Biochemist: The target is an HTH cro/C1-type domain-containing protein from Alphaproteobacteria, with this sequence: MDIRGLFGANVRRLRRAAGLSQEALAEQMGVDRAYISWIETGRQNVTLLSLWHASQALGVRPAALLDESHAIATEAAPADGKS

The starting design is a 94-residue minibinder: SEPPAQWAQALVDIFAEDPSPELRELGAAMREALERALRSPDPAEGRRIREEIRRAGPEILAGVPEEIRRFKLDILEVFVRQLARINEELVRAQ

Where do they meet?

Structural biologist: The target offers a nonpolar surface that includes I3, L6, V46, L48, L51, W52, P62 and A63, with the charged R61 and E68 alongside. The binder faces it mainly with helices 1 and 4. Each step makes a substitution in the template, meaning the best binder so far. All structures and binding changes here are computed predictions, and none is measured.

Biochemist: How does binding shift, if at all, with F71->V?

Structural biologist: It is predicted to shift downward, so the start remains the template. F71, on binder helix 4, lies against target L48, L51, W52 and P62. Valine is probably too short to span that patch as the ring does, but the variant has no reliable pose from which to read new contacts.

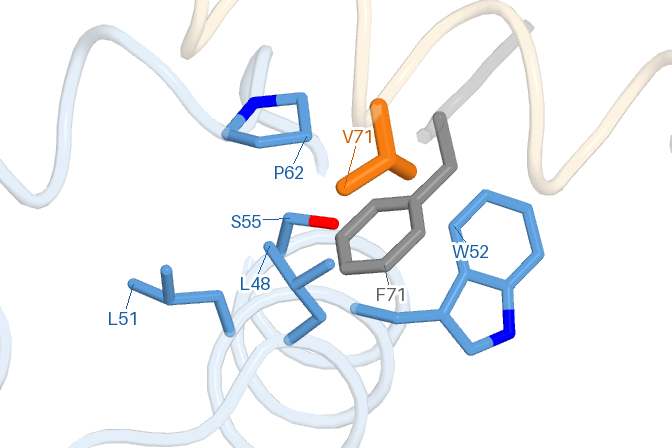
F71->V, with the old side chain gray, the new one orange, and target L48, L51, W52, S55 and P62 blue. These views use one predicted model apiece and draw its polar contacts as dashes; the text goes by what most predictions agree on, which may be fewer bonds.

Biochemist: Does I14->Q strengthen or weaken the complex?

Structural biologist: It greatly weakens the predicted complex and is dropped. I14, on binder helix 1, rests against target V46, T47 and L48. The glutamine variant cannot be placed with confidence. A likely problem is that its amide would give up water without finding good hydrogen-bond partners on this largely nonpolar surface.

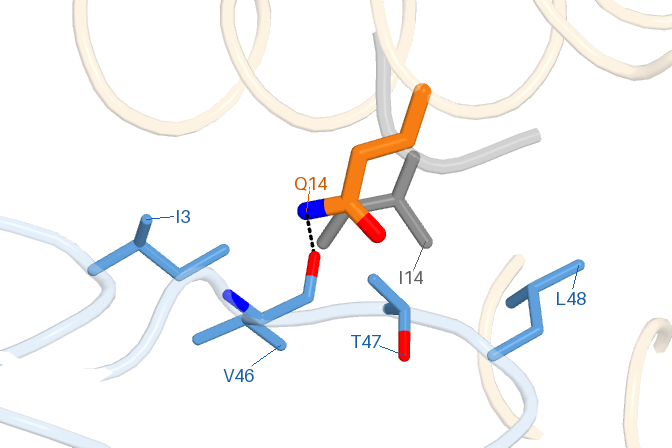
I14->Q beside target I3, V46, T47 and L48.

Biochemist: What is your verdict on I75->V: a help, a hindrance, or neither?

Structural biologist: A predicted help, and it becomes the template. On binder helix 4, I75 contacts target P62, whereas V75 contacts both P62 and L48. Valine keeps the branched, nonpolar character with one carbon fewer, which may let the helix settle more snugly.

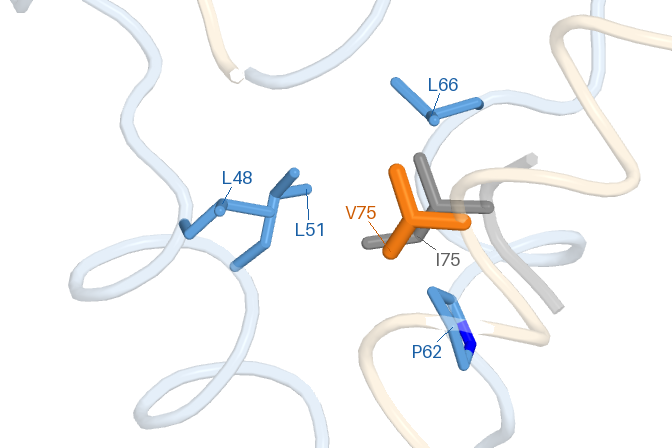
I75->V with target L48, L51, P62 and L66.

Biochemist: Tell me plainly whether W7->F helps or harms binding.

Structural biologist: It helps predicted binding a great deal, and joins V75 in the template. W7, on binder helix 1, touches target D2, I3, L6 and E68 and hydrogen-bonds to E68. F7 gives up that bond and the D2 contact but keeps the rest. Meanwhile, binder E2 gains hydrogen bonds to the backbone of target I3 and, through its own backbone, to target E68. The smaller ring seems to fit better, though the benefit may be shared with those neighboring adjustments.

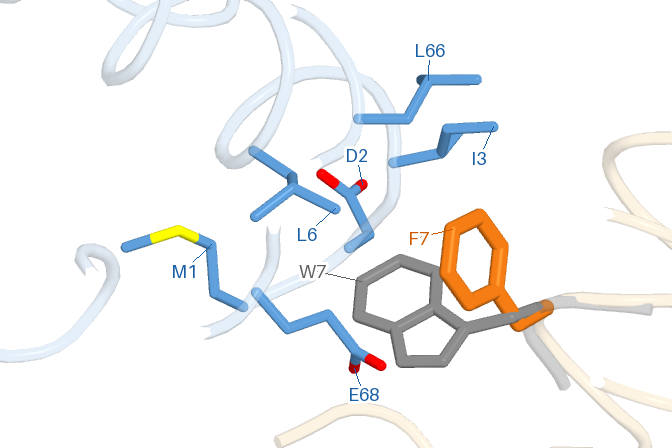
W7->F among target M1, D2, I3, L6, L66 and E68.

Biochemist: Compare L23->A with the template: which binds more tightly?

Structural biologist: The variant is predicted to, so A23 is carried forward too. L23, on binder helix 2, leans on target L48, which alanine only grazes. Elsewhere, binder F71 regains the L48 contact it has in the starting design, and binder R70 no longer sits close to the like-charged target R61. Removing bulk may allow better seating and less repulsion.

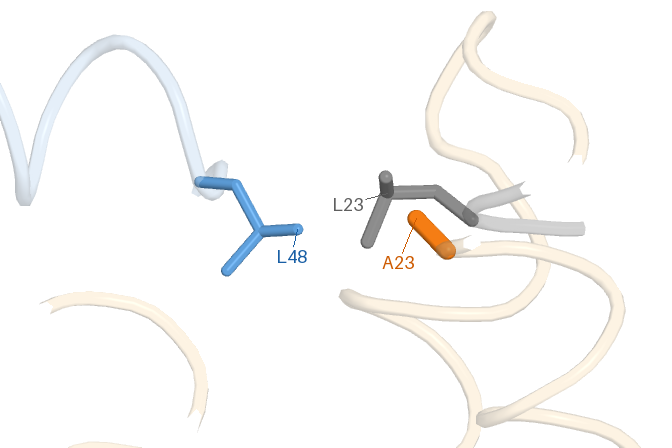
L23->A next to target L48.

Biochemist: Does E2->G reduce binding?

Structural biologist: No, predicted binding holds, and the template stays. E2, in the binder's opening loop, touches target D2 in this template, while glycine makes no lasting contact. That touch near the chain end apparently contributes little.

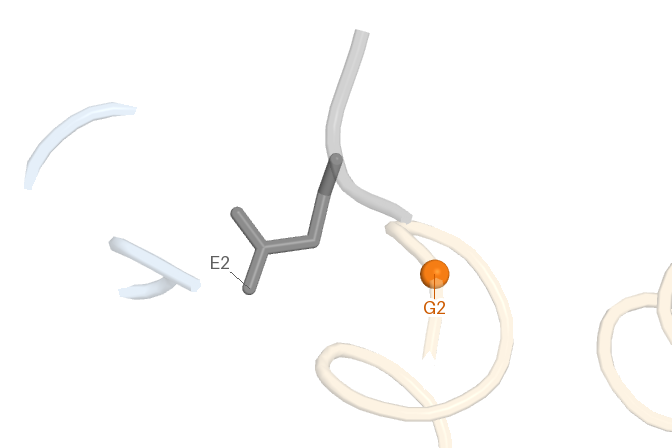
E2->G, with the old binder laid onto the new pose.

Biochemist: Which way, if any, does binding shift with E67->M?

Structural biologist: It doesn't shift appreciably in the prediction, so E67 stays. At this position on binder helix 4, glutamate and methionine both lie against target W52. A more hydrophobic partner for that ring brings no evident advantage.

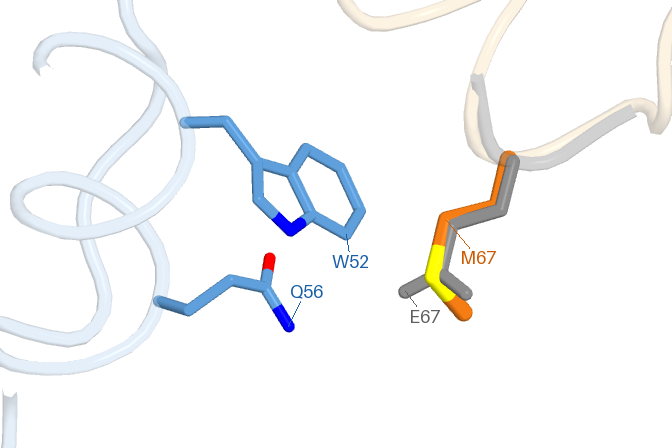
E67->M with target W52 and Q56.

Biochemist: Is the complex stronger or weaker with D18->P?

Structural biologist: Much weaker, as modelled, so D18 is retained. It sits in the binder loop after helix 1 and touches target L48, a contact that proline fails to keep. Proline also restricts the backbone and lacks an amide hydrogen, so it may distort the loop.

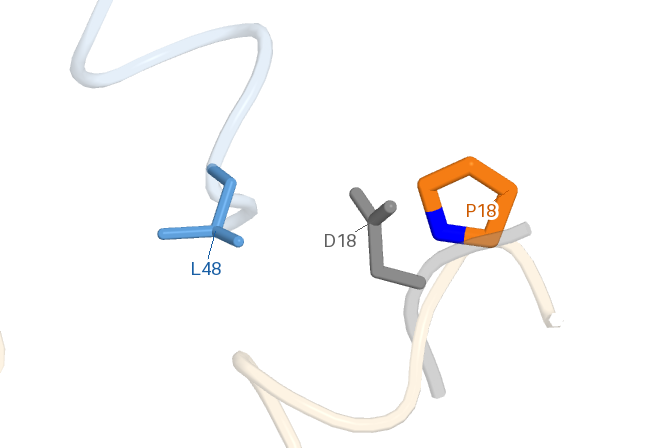
D18->P beside target L48.

Biochemist: Would you call E67->D a help, a hindrance, or neither?

Structural biologist: Neither, by the prediction, and it is not adopted. The shorter aspartate still reaches target W52, although neighboring binder I68 loses its contact with that ring. This part of the interface seems to tolerate some loosening.

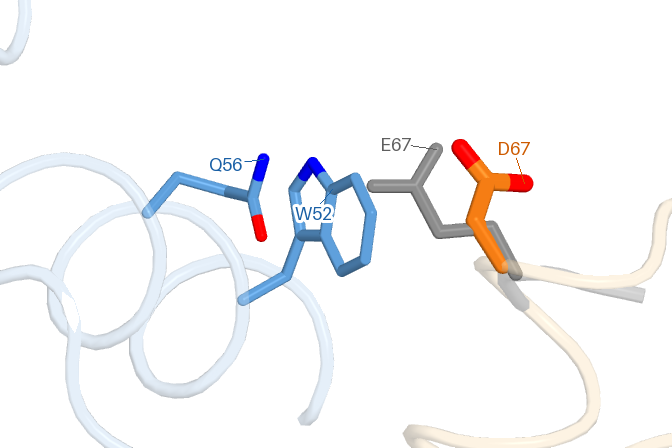
E67->D near target W52 and Q56.

Biochemist: Plainly, does R85->N help or harm?

Structural biologist: Neither, really: computed binding is about the same, and R85 stays. This arginine on binder helix 4 forms a salt bridge with target E68, while the short, neutral asparagine has no stable partner. The bridge may be worth little because water competes for both charges.

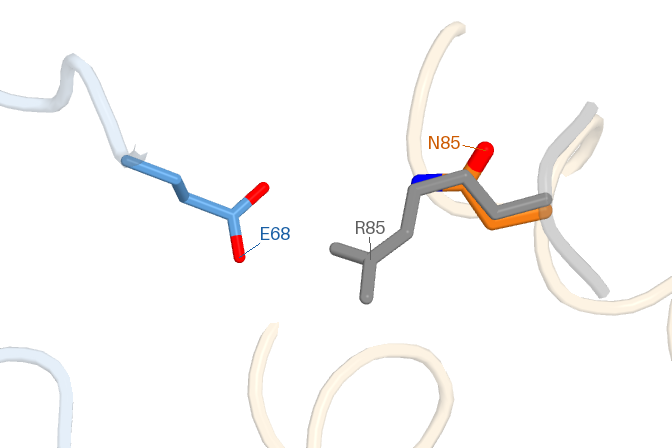
R85->N with target E68.

Biochemist: Which binds more tightly, D74->E or the template?

Structural biologist: Their predictions look equivalent, so the template stands. D74, on binder helix 4, contacts target R61 and P62, with a salt bridge to R61 and a hydrogen bond to the backbone of target A63. The longer glutamate keeps the packing but loses those polar interactions. The contacts don't explain why that costs so little.

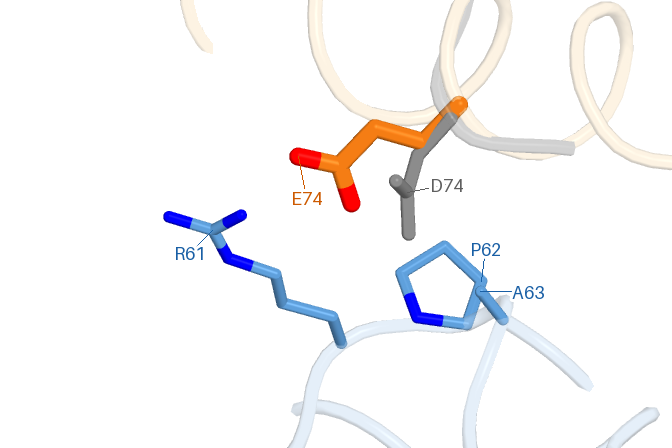
D74->E beside target R61, P62 and A63.

Biochemist: Is binding reduced by L11->G?

Structural biologist: Yes, predicted binding falls sharply, and L11 is kept. This leucine on binder helix 1 sits against target I3. With glycine that contact disappears and the pose moves; binder F7 also loses target I3, and binder I14 loses target T47. Glycine removes the side chain and favors helices poorly, so it may unsettle this whole binding face.

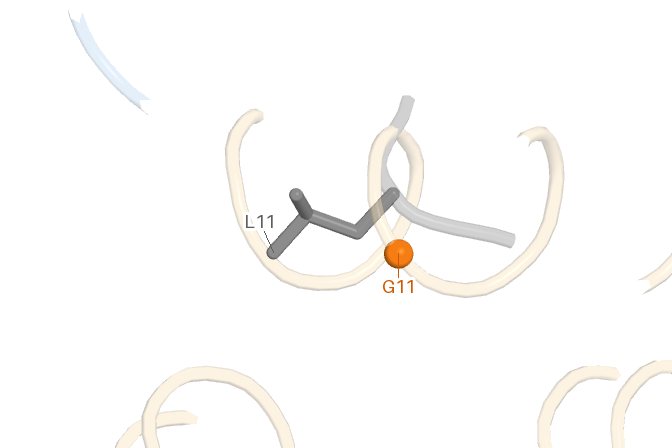
L11->G, with the old binder superimposed on the new pose.

Biochemist: Can you tell me how binding shifts with E67->H?

Structural biologist: No real shift is predicted, and the template is unchanged. Histidine meets target W52, just as glutamate, methionine and aspartate do. With such different side chains faring alike, binder position 67 appears to have little chemical preference.

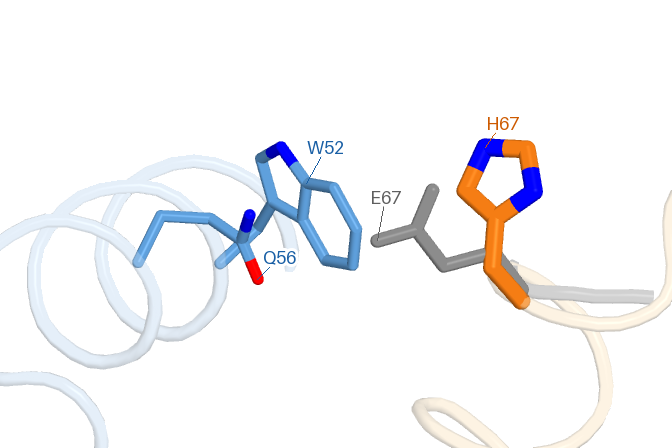
E67->H alongside target W52 and Q56.

Biochemist: Does L11->A strengthen or weaken the complex?

Structural biologist: It weakens the modelled complex, so leucine stays. Like glycine, alanine fails to hold the contact with target I3. Since alanine suits a helix well, the loss suggests that binder position 11 needs nonpolar reach as well as helical stability.

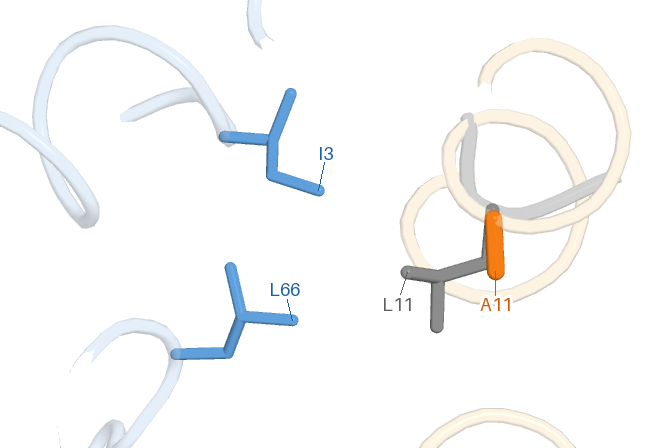
L11->A with target I3 and L66.

Biochemist: Your verdict on I14->M: help, hindrance, or neither?

Structural biologist: Neither for predicted binding, and I14 remains. Methionine covers the same target residues, V46, T47 and L48. Set beside the similarly sized glutamine, it suggests that binder position 14 depends more on nonpolar character than on exact shape.

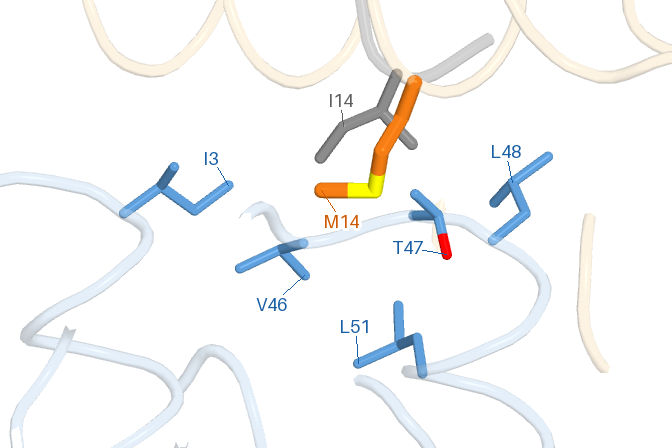
I14->M among target I3, V46, T47, L48 and L51.

Biochemist: Tell me whether A23->I helps or harms.

Structural biologist: It harms predicted binding severely, so A23 is kept. Isoleucine, like alanine, only brushes target L48, and binder D18 loses its contact with that residue. The added bulk may displace the nearby binder loop. That would fit alanine also outranking leucine here, though leucine leaves the D18 contact intact.

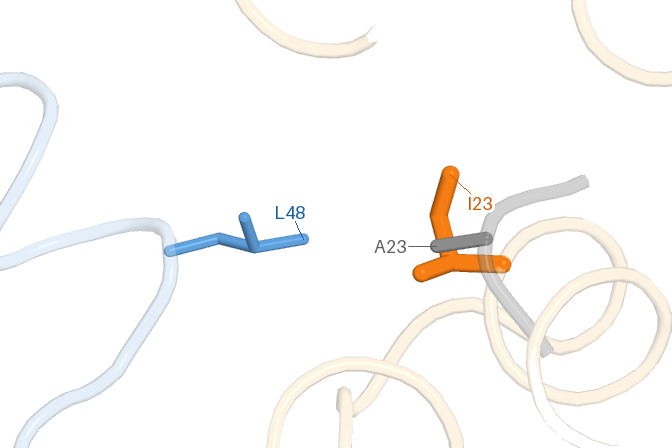
A23->I near target L48.

Biochemist: Between R81->M and the template, which binds more tightly?

Structural biologist: Neither is expected to, and R81 stays. This arginine on binder helix 4 only skims target A63, and methionine makes no persistent contact, so there seems to be little to lose and nothing gained.

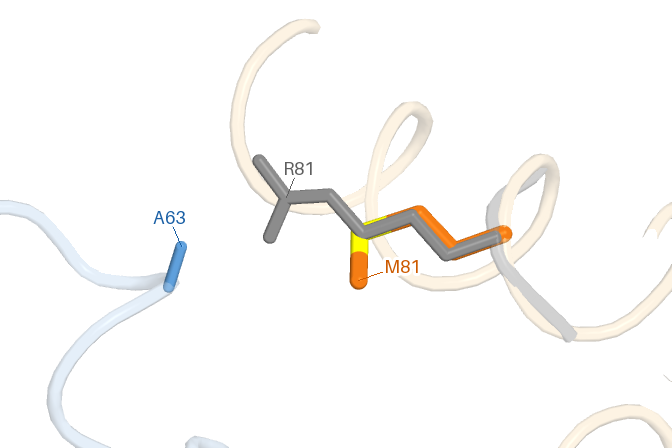
R81->M beside target A63.

Biochemist: Does D42->S reduce binding?

Structural biologist: No, computed binding holds, and the template keeps D42. The position lies in a binder loop where neither aspartate nor serine steadily engages the target, which probably explains why removing the charge makes no clear difference.

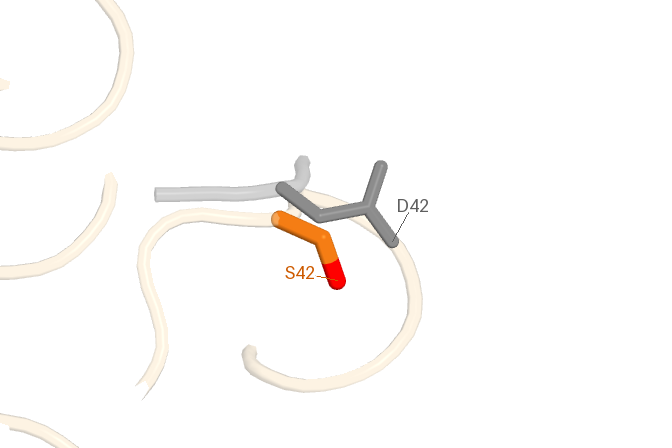
D42->S in close-up.

Biochemist: How does binding shift, if at all, with V91->E?

Structural biologist: It stays about level in the prediction, so V91 remains. Near the end of binder helix 4, neither residue has a lasting target contact, and trading a nonpolar side chain for a charged one appears to be tolerated.

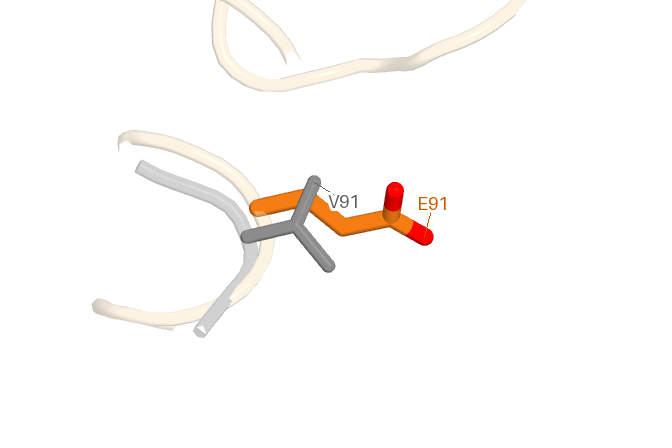
V91->E in close-up.

Biochemist: Which design is best overall?

Structural biologist: The one carrying W7->F/L23->A/I75->V. Its predicted binding is far better than the start's, and its interface is modelled with confidence. Its sequence is: SEPPAQFAQALVDIFAEDPSPEARELGAAMREALERALRSPDPAEGRRIREEIRRAGPEILAGVPEEIRRFKLDVLEVFVRQLARINEELVRAQ

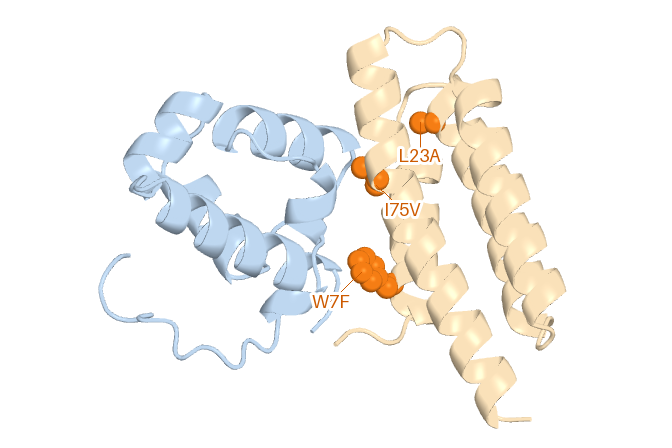
The whole final complex, with the target pale blue, the binder pale orange, and the substituted F7, A23 and V75 side chains as orange spheres.

Biochemist: So what does this target want from a binder?

Structural biologist: The predictions favor a closely fitted nonpolar face on helices 1 and 4. On binder helix 1, that means phenylalanine rather than tryptophan at 7, against target I3 and L6; leucine at 11, reaching target I3; and isoleucine or methionine at 14, over target V46, T47 and L48. On helix 4, they favor the ring of F71 across target L48, L51, W52 and P62, beside a compact V75 that meets target L48, L51 and P62 in the best design. Near target L48, they prefer a small alanine at binder position 23 and aspartate over proline at 18.

Binder A10, F15, I68 and V78 also make contact, but their preferences are untested. The salt bridges from binder D74 and R85 can each be lost with little predicted effect, and binder positions 2, 42, 67, 81 and 91 tolerate the substitutions tried. What the predictions disfavor is cutting back the side chains at 11 or 71, a polar amide at 14, proline at 18, and extra bulk at 7, 23 or 75.